User: The target is 4a-hydroxytetrahydrobiopterin dehydratase from Alphaproteobacteria, possibly just one domain of it: MAIAGWREENNAYVRDFKFADFSEAFAFLTRVAMLCEAHDHHAEITNIYNRVTLRLTTHDNGGISQRDEKLGNAINLLI
The starting design is a 70-residue minibinder: MSERERAKERFRRRFLEEMKETAKDVSEEVIERILSSAEVYYEGGDTLVLEIKLENKNGDTMLIRIEMPN
Where do they meet?

Reply: The binder's first helix lies against a target helix carrying F26, T30 and M34. Its third strand pairs with the target strand around I45 and N47, ending near the target's D40–H42 loop on one side and Y49 on the other. All structures and binding effects here are computed, not measured.

User: Each trial is compared with the best design so far, the reference. What does R14M+L54Y+I66V do to the starting binder?

Reply: R14 grazes target F26, L54 grazes target E37, and I66 contacts target F22, F26, L29 and N47. The trio comes out ahead in the prediction and becomes the reference. M14 settles against F22 and F26, Y54 hydrogen-bonds to E37, and V66 keeps F22 and N47. Methionine plausibly suits the aromatic patch better than charged arginine, though no mutation is isolated.

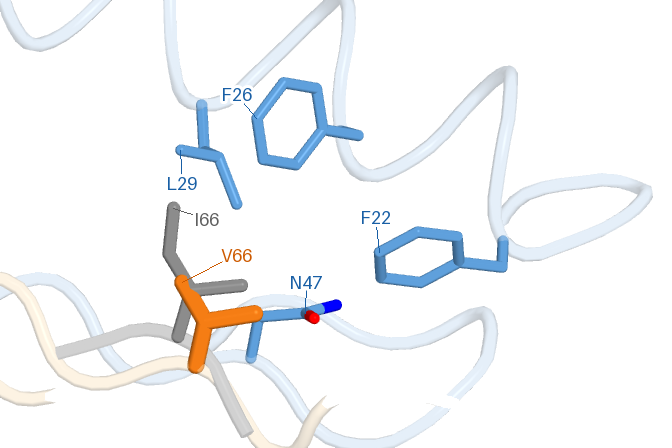
I66V is shown near target F22, F26, L29 and N47, with the old side chain gray, the new one orange and target residues blue. Throughout, dashed lines are the polar contacts of just the one model drawn; some don't hold up in repeat predictions, and the text doesn't count them.

User: What about I64F alone?

Reply: I64, on the pairing strand, rests against target I45. The mutant scores far below the reference, with no reliable bound structure. A rigid aromatic ring probably fits poorly where the branched isoleucine sits.

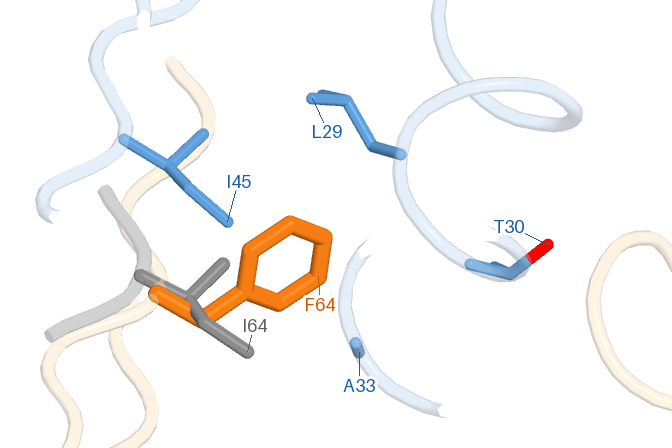
I64F is shown with target L29, T30, A33 and I45.

User: And N58S, in a binder loop?

Reply: N58 only brushes target D40. With serine the modelled interaction gets stronger, and the mutation is kept. S58 hydrogen-bonds to D40 through both backbone and side chain, so the shorter residue seems to place its donors well for the carboxylate.

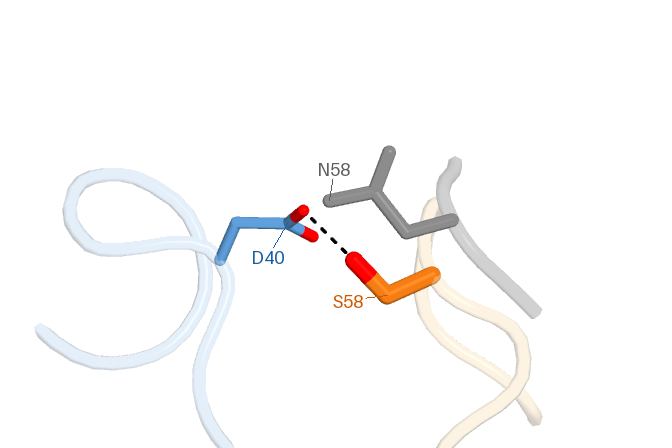
N58S is shown beside target D40.

User: How does V26I+S58W+M62H+I64T fare?

Reply: Binder V26 touches target M34, S58 bonds to D40, M62 meets C36 and H42, and I64 meets I45. The set is predicted to be severely damaging, and no dependable pose emerges. Losing the serine hydroxyl and making two hydrophobic strand positions polar could both contribute.

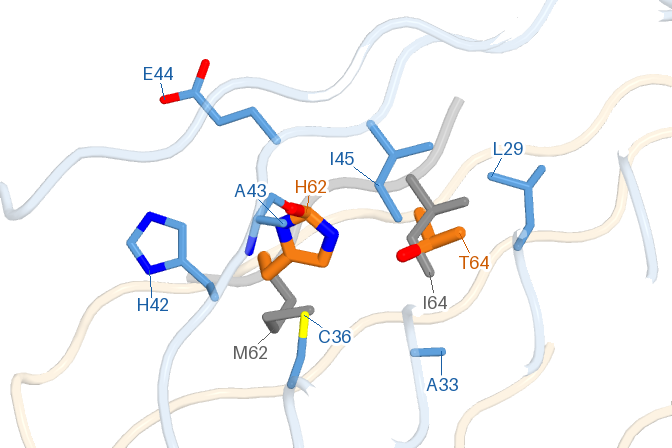
M62H and I64T are shown with target A33, C36, H42 and I45.

User: What happens with I64V+R65N+V66I+E67P, all along the third strand?

Reply: I64 contacts target I45, and V66 contacts F22 and N47. R65 pairs its backbone with target I45 and N47, while E67 pairs with N47 and touches I48. This variant falls far behind in the prediction, without a credible complex. Proline lacks a backbone NH and may disrupt pairing, but it has three companions.

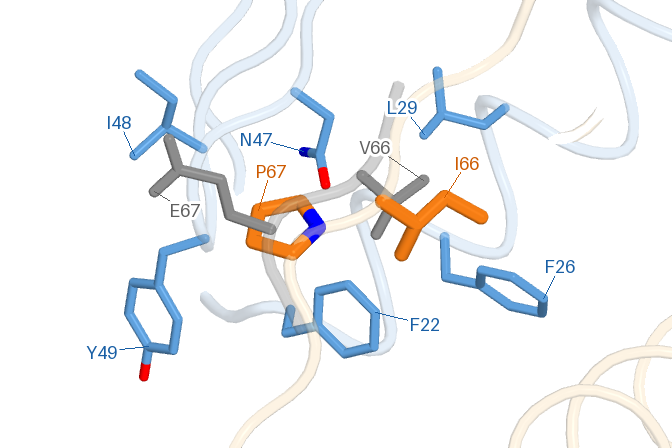
E67P and V66I are shown near target F22, N47, I48 and Y49.

User: And D60N+I64Q+R65L?

Reply: Binder D60 hydrogen-bonds to target H42 but lies near the target's own D60, a like charge. I64 and R65 hold the target strand as before. The modelled interaction gets much weaker, and the binder cannot be placed reliably. Polar glutamine beside hydrophobic I45 is one suspect.

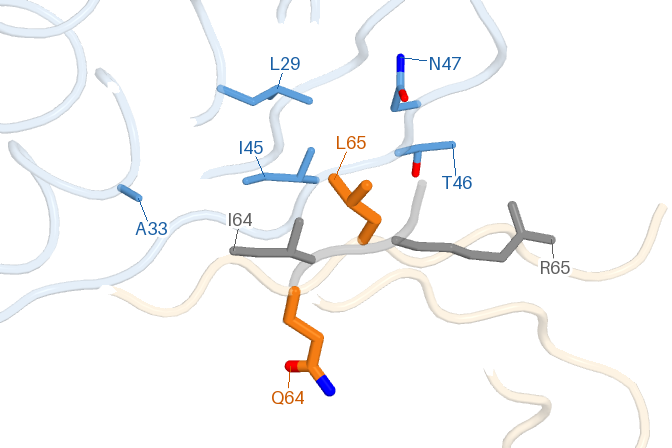
R65L and I64Q are shown with target I45, T46 and N47.

User: What does F15I+D60E+L63R+I64L give?

Reply: Binder F15 spans target F26, T30 and M34, and D60 bonds to H42. L63 pairs its backbone with target I45, which I64 also touches. The result scores far below the reference. With no trustworthy pose, contacts cannot tell us which mutation is responsible.

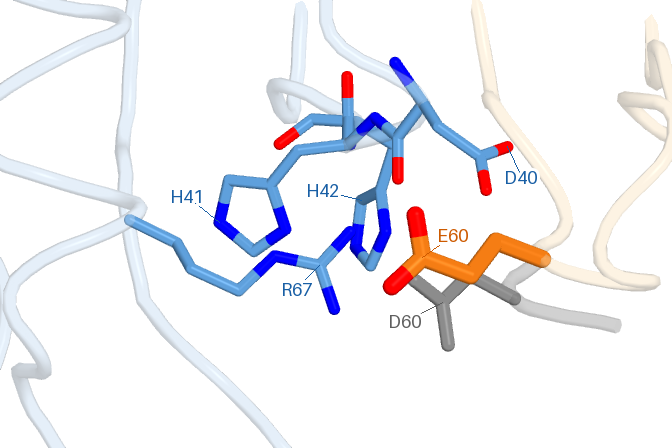
D60E is shown near target D40, H41, H42 and R67.

User: What about M19L+M62L?

Reply: M19, in the first helix, lies on target T30 and M34, and M62 lies on C36 and H42. The pair is predicted to be advantageous and joins the reference. L19 retains both partners, while L62 contacts A33 and C36. Binder N56 gains a hydrogen bond to target D40, although Y54 loses its bond to E37. Leucine may fill these hydrophobic sites with less flexibility to surrender than methionine.

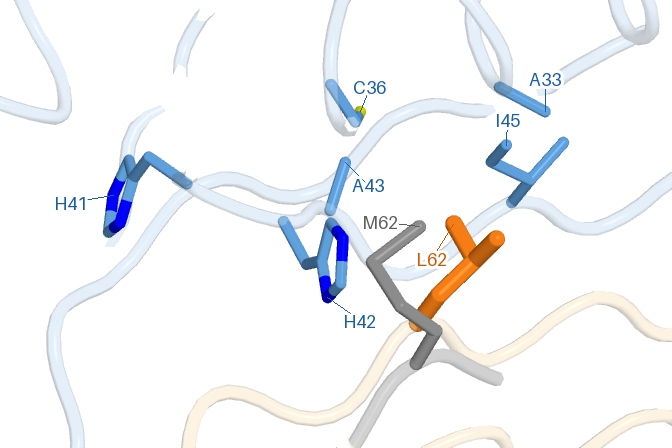
M62L is shown with target A33, C36 and H42.

User: How about F15Y+I64A+R65L+E67R?

Reply: F15 covers target F26, T30 and M34, I64 touches I45, and R65 and E67 pair with the target strand. The prediction puts this set far behind. The pose shifts: strand pairing survives and A64 still reaches I45, but Y15 keeps only F26, and binder E18 leaves target A27 and T30. That suggests pairing alone is insufficient when the helix is displaced.

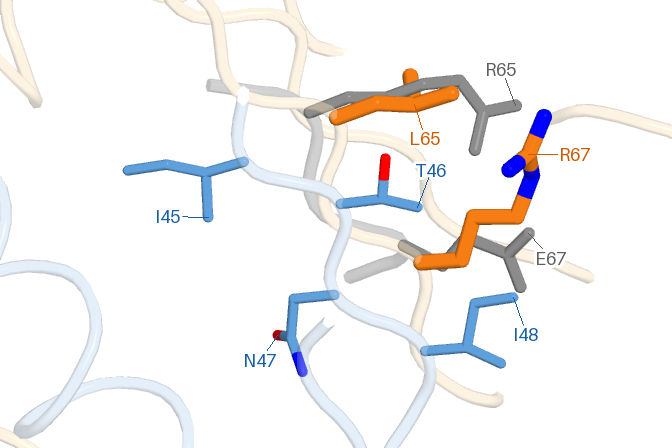
E67R and R65L are shown along target I45, T46, N47 and I48.

User: And L19F+D60N+L62F?

Reply: L19 contacts target T30 and M34, and L62 contacts A33 and C36. Binder D60 touches H42 and forms a salt bridge with target R67, still near target D60. The modelled interaction weakens sharply. Both phenylalanines keep the old partners, F19 adds F26, and N60 bonds to D40. However, the salt bridge goes, and binder F11 and M14 lose target F26, perhaps because larger rings unsettle the helix.

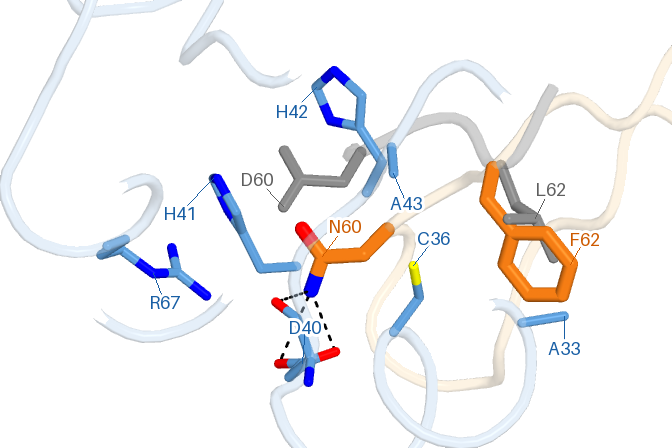
L62F and D60N are shown with target A33, C36, D40 and R67.

User: What does R10Q+V26I do?

Reply: R10 skims target F22, and binder V26 lies against target M34 and E37. This pair scores far below the reference. Q10 makes no lasting contact, I26 keeps only M34, and binder F11, M14 and F15 each lose a partner on the target helix. The extra bulk at 26 might nudge the binder, but R10Q could also matter.

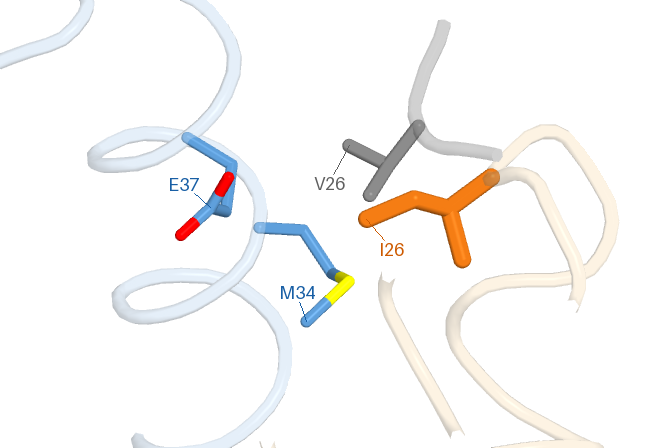
V26I is shown beside target M34 and E37.

User: What about E18M+T61A+I64Y?

Reply: E18 touches target A27 and T30 and forms a salt bridge with R31. T61 brushes target H42 and A43, and I64 meets I45. The combination is predicted to be heavily damaging, leaving the binding mode unresolved. Tyrosine may share phenylalanine's difficulty at 64, and methionine cannot make the salt bridge.

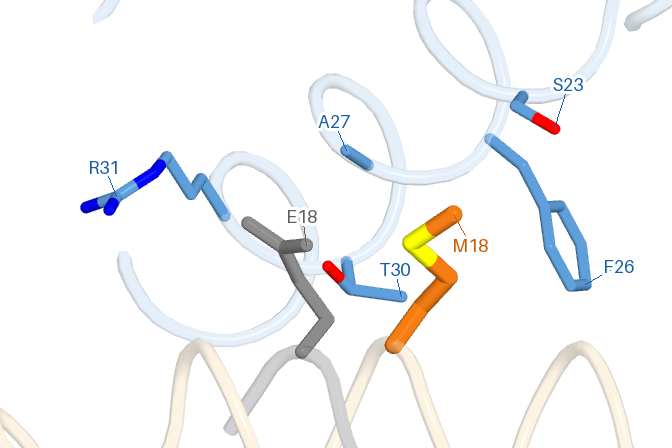
E18M is shown near target A27, T30 and R31.

User: And F11L+D60R+T61I?

Reply: F11 contacts target F26, and T61 lightly touches H42 and A43. Binder D60 sits by H42, between attraction to target R67 and repulsion from target D60. The variant comes out ahead in the prediction and is carried forward. R60 lies along target D40, H41 and H42, bonds to the D40 backbone and forms a salt bridge with target D60, though it is now near the like-charged R67. I61 makes backbone hydrogen bonds to H42 and A43, while L11 has no stable contact. Arginine's reach and isoleucine's preference for strands may together secure this end.

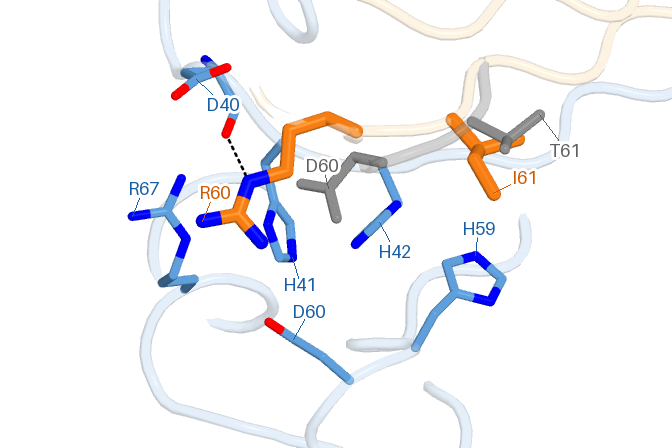
D60R and T61I are shown with target D40, H41, H42, D60 and R67.

User: How does E55K+I61V+L63P+M68I fare?

Reply: E55 has no consistent target partner. I61 bonds to target H42 and A43, L63 pairs with A43 and I45 and touches E44, and M68 meets F22. The modelled interaction becomes far weaker, with no convincing pose. Proline would remove a backbone donor within the paired strand, a plausible but unisolated cause.

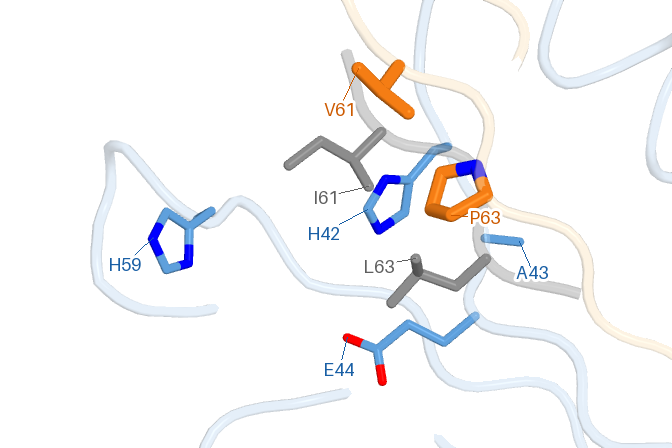
L63P and I61V are shown near target H42, A43 and E44.

User: What about E18L by itself?

Reply: In this reference, E18 lies across target F26, A27 and T30. Leucine scores far below it. L18 keeps only F26, and binder T22 loses target M34. Glutamate's reach and polar tip appear to suit this spot near target R31, which would also fit the result for the set containing E18M.

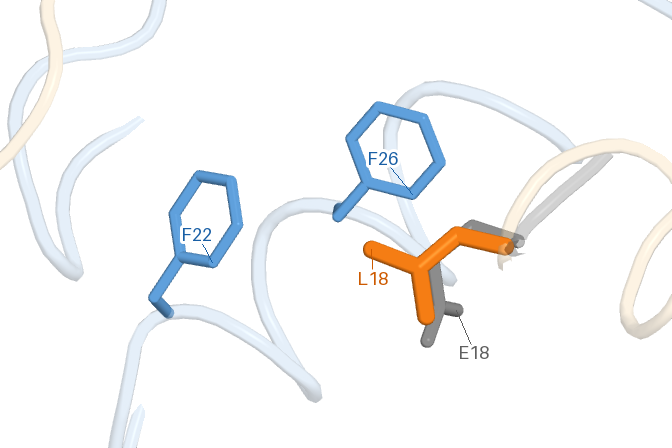
E18L is shown near target F22 and F26, with the old binder laid onto the new pose.

User: And L11Y+L63M+E67R?

Reply: L11 lacks a regular partner. L63 pairs with target A43 and I45 and touches E44, while E67 pairs with N47 and Y49 and touches I48. The set lands far behind in the prediction, and its placement is unreliable. E67R was in another poorly scoring set, but the contacts offer no clear explanation.

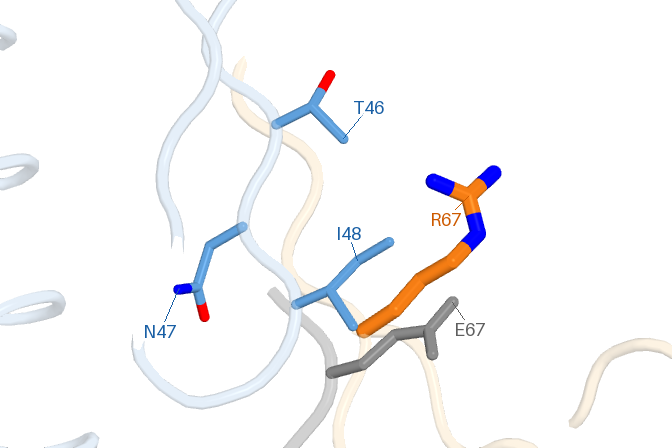
E67R is shown with target T46, N47 and I48.

User: What does T22N+K24V+D25G+I52V do?

Reply: Binder T22 contacts target T30, R31 and M34, and the other three make no persistent target contact. The set is predicted to be advantageous and becomes the reference. N22 hydrogen-bonds to T30 and still touches R31, V24 grazes target A38, and G25 and V52 have no stable partners. The new hydrogen bond may help, as may a change in loop shape, but their effects are not separated.

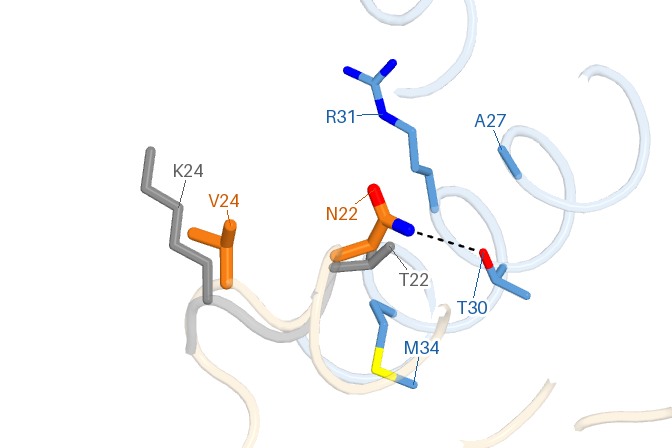
T22N and K24V are shown with target A27, T30, R31 and M34.

User: Which design is best overall?

Reply: That latest reference, which scores far above the start and has a confidently predicted interface. It carries F11L+R14M+M19L+T22N+K24V+D25G+I52V+L54Y+N58S+D60R+T61I+M62L+I66V.
Its sequence is: MSERERAKERLRRMFLEELKENAVGVSEEVIERILSSAEVYYEGGDTLVLEVKYENKSGRILLIRVEMPN

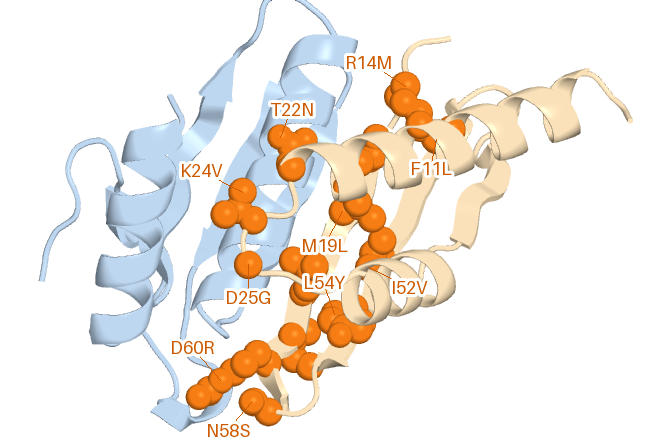
The whole final complex is shown with the target pale blue, the binder pale orange and side chains that differ from the start as orange spheres.

User: So what does this target want from a binder?

Reply: The predictions favor a strand whose backbone, at binder positions 61, 63, 65 and 67, pairs with target A43 through Y49. The intervening positions take aliphatic side chains: L62 against target A33, I64 against I45, and V66 against F22, F26 and L29. Every variant replacing I64 scores far lower, although only phenylalanine is tried alone.

On the target helix, they favor hydrophobic M14 and F15 over F26 and L19 against M34, alongside polar E18 and N22 near T30. At the target's D40–H42 loop, they favor hydrogen-bond donors: N56, a small S58 and a long R60. Of the retained mutations, only N58S is supported on its own.

The predictions argue most directly against phenylalanine at binder position 64 and leucine at 18. With less certainty, since these come in groups, they also discourage proline in the pairing strand, extra bulk at 19, 26 or 62, and arginine at 67.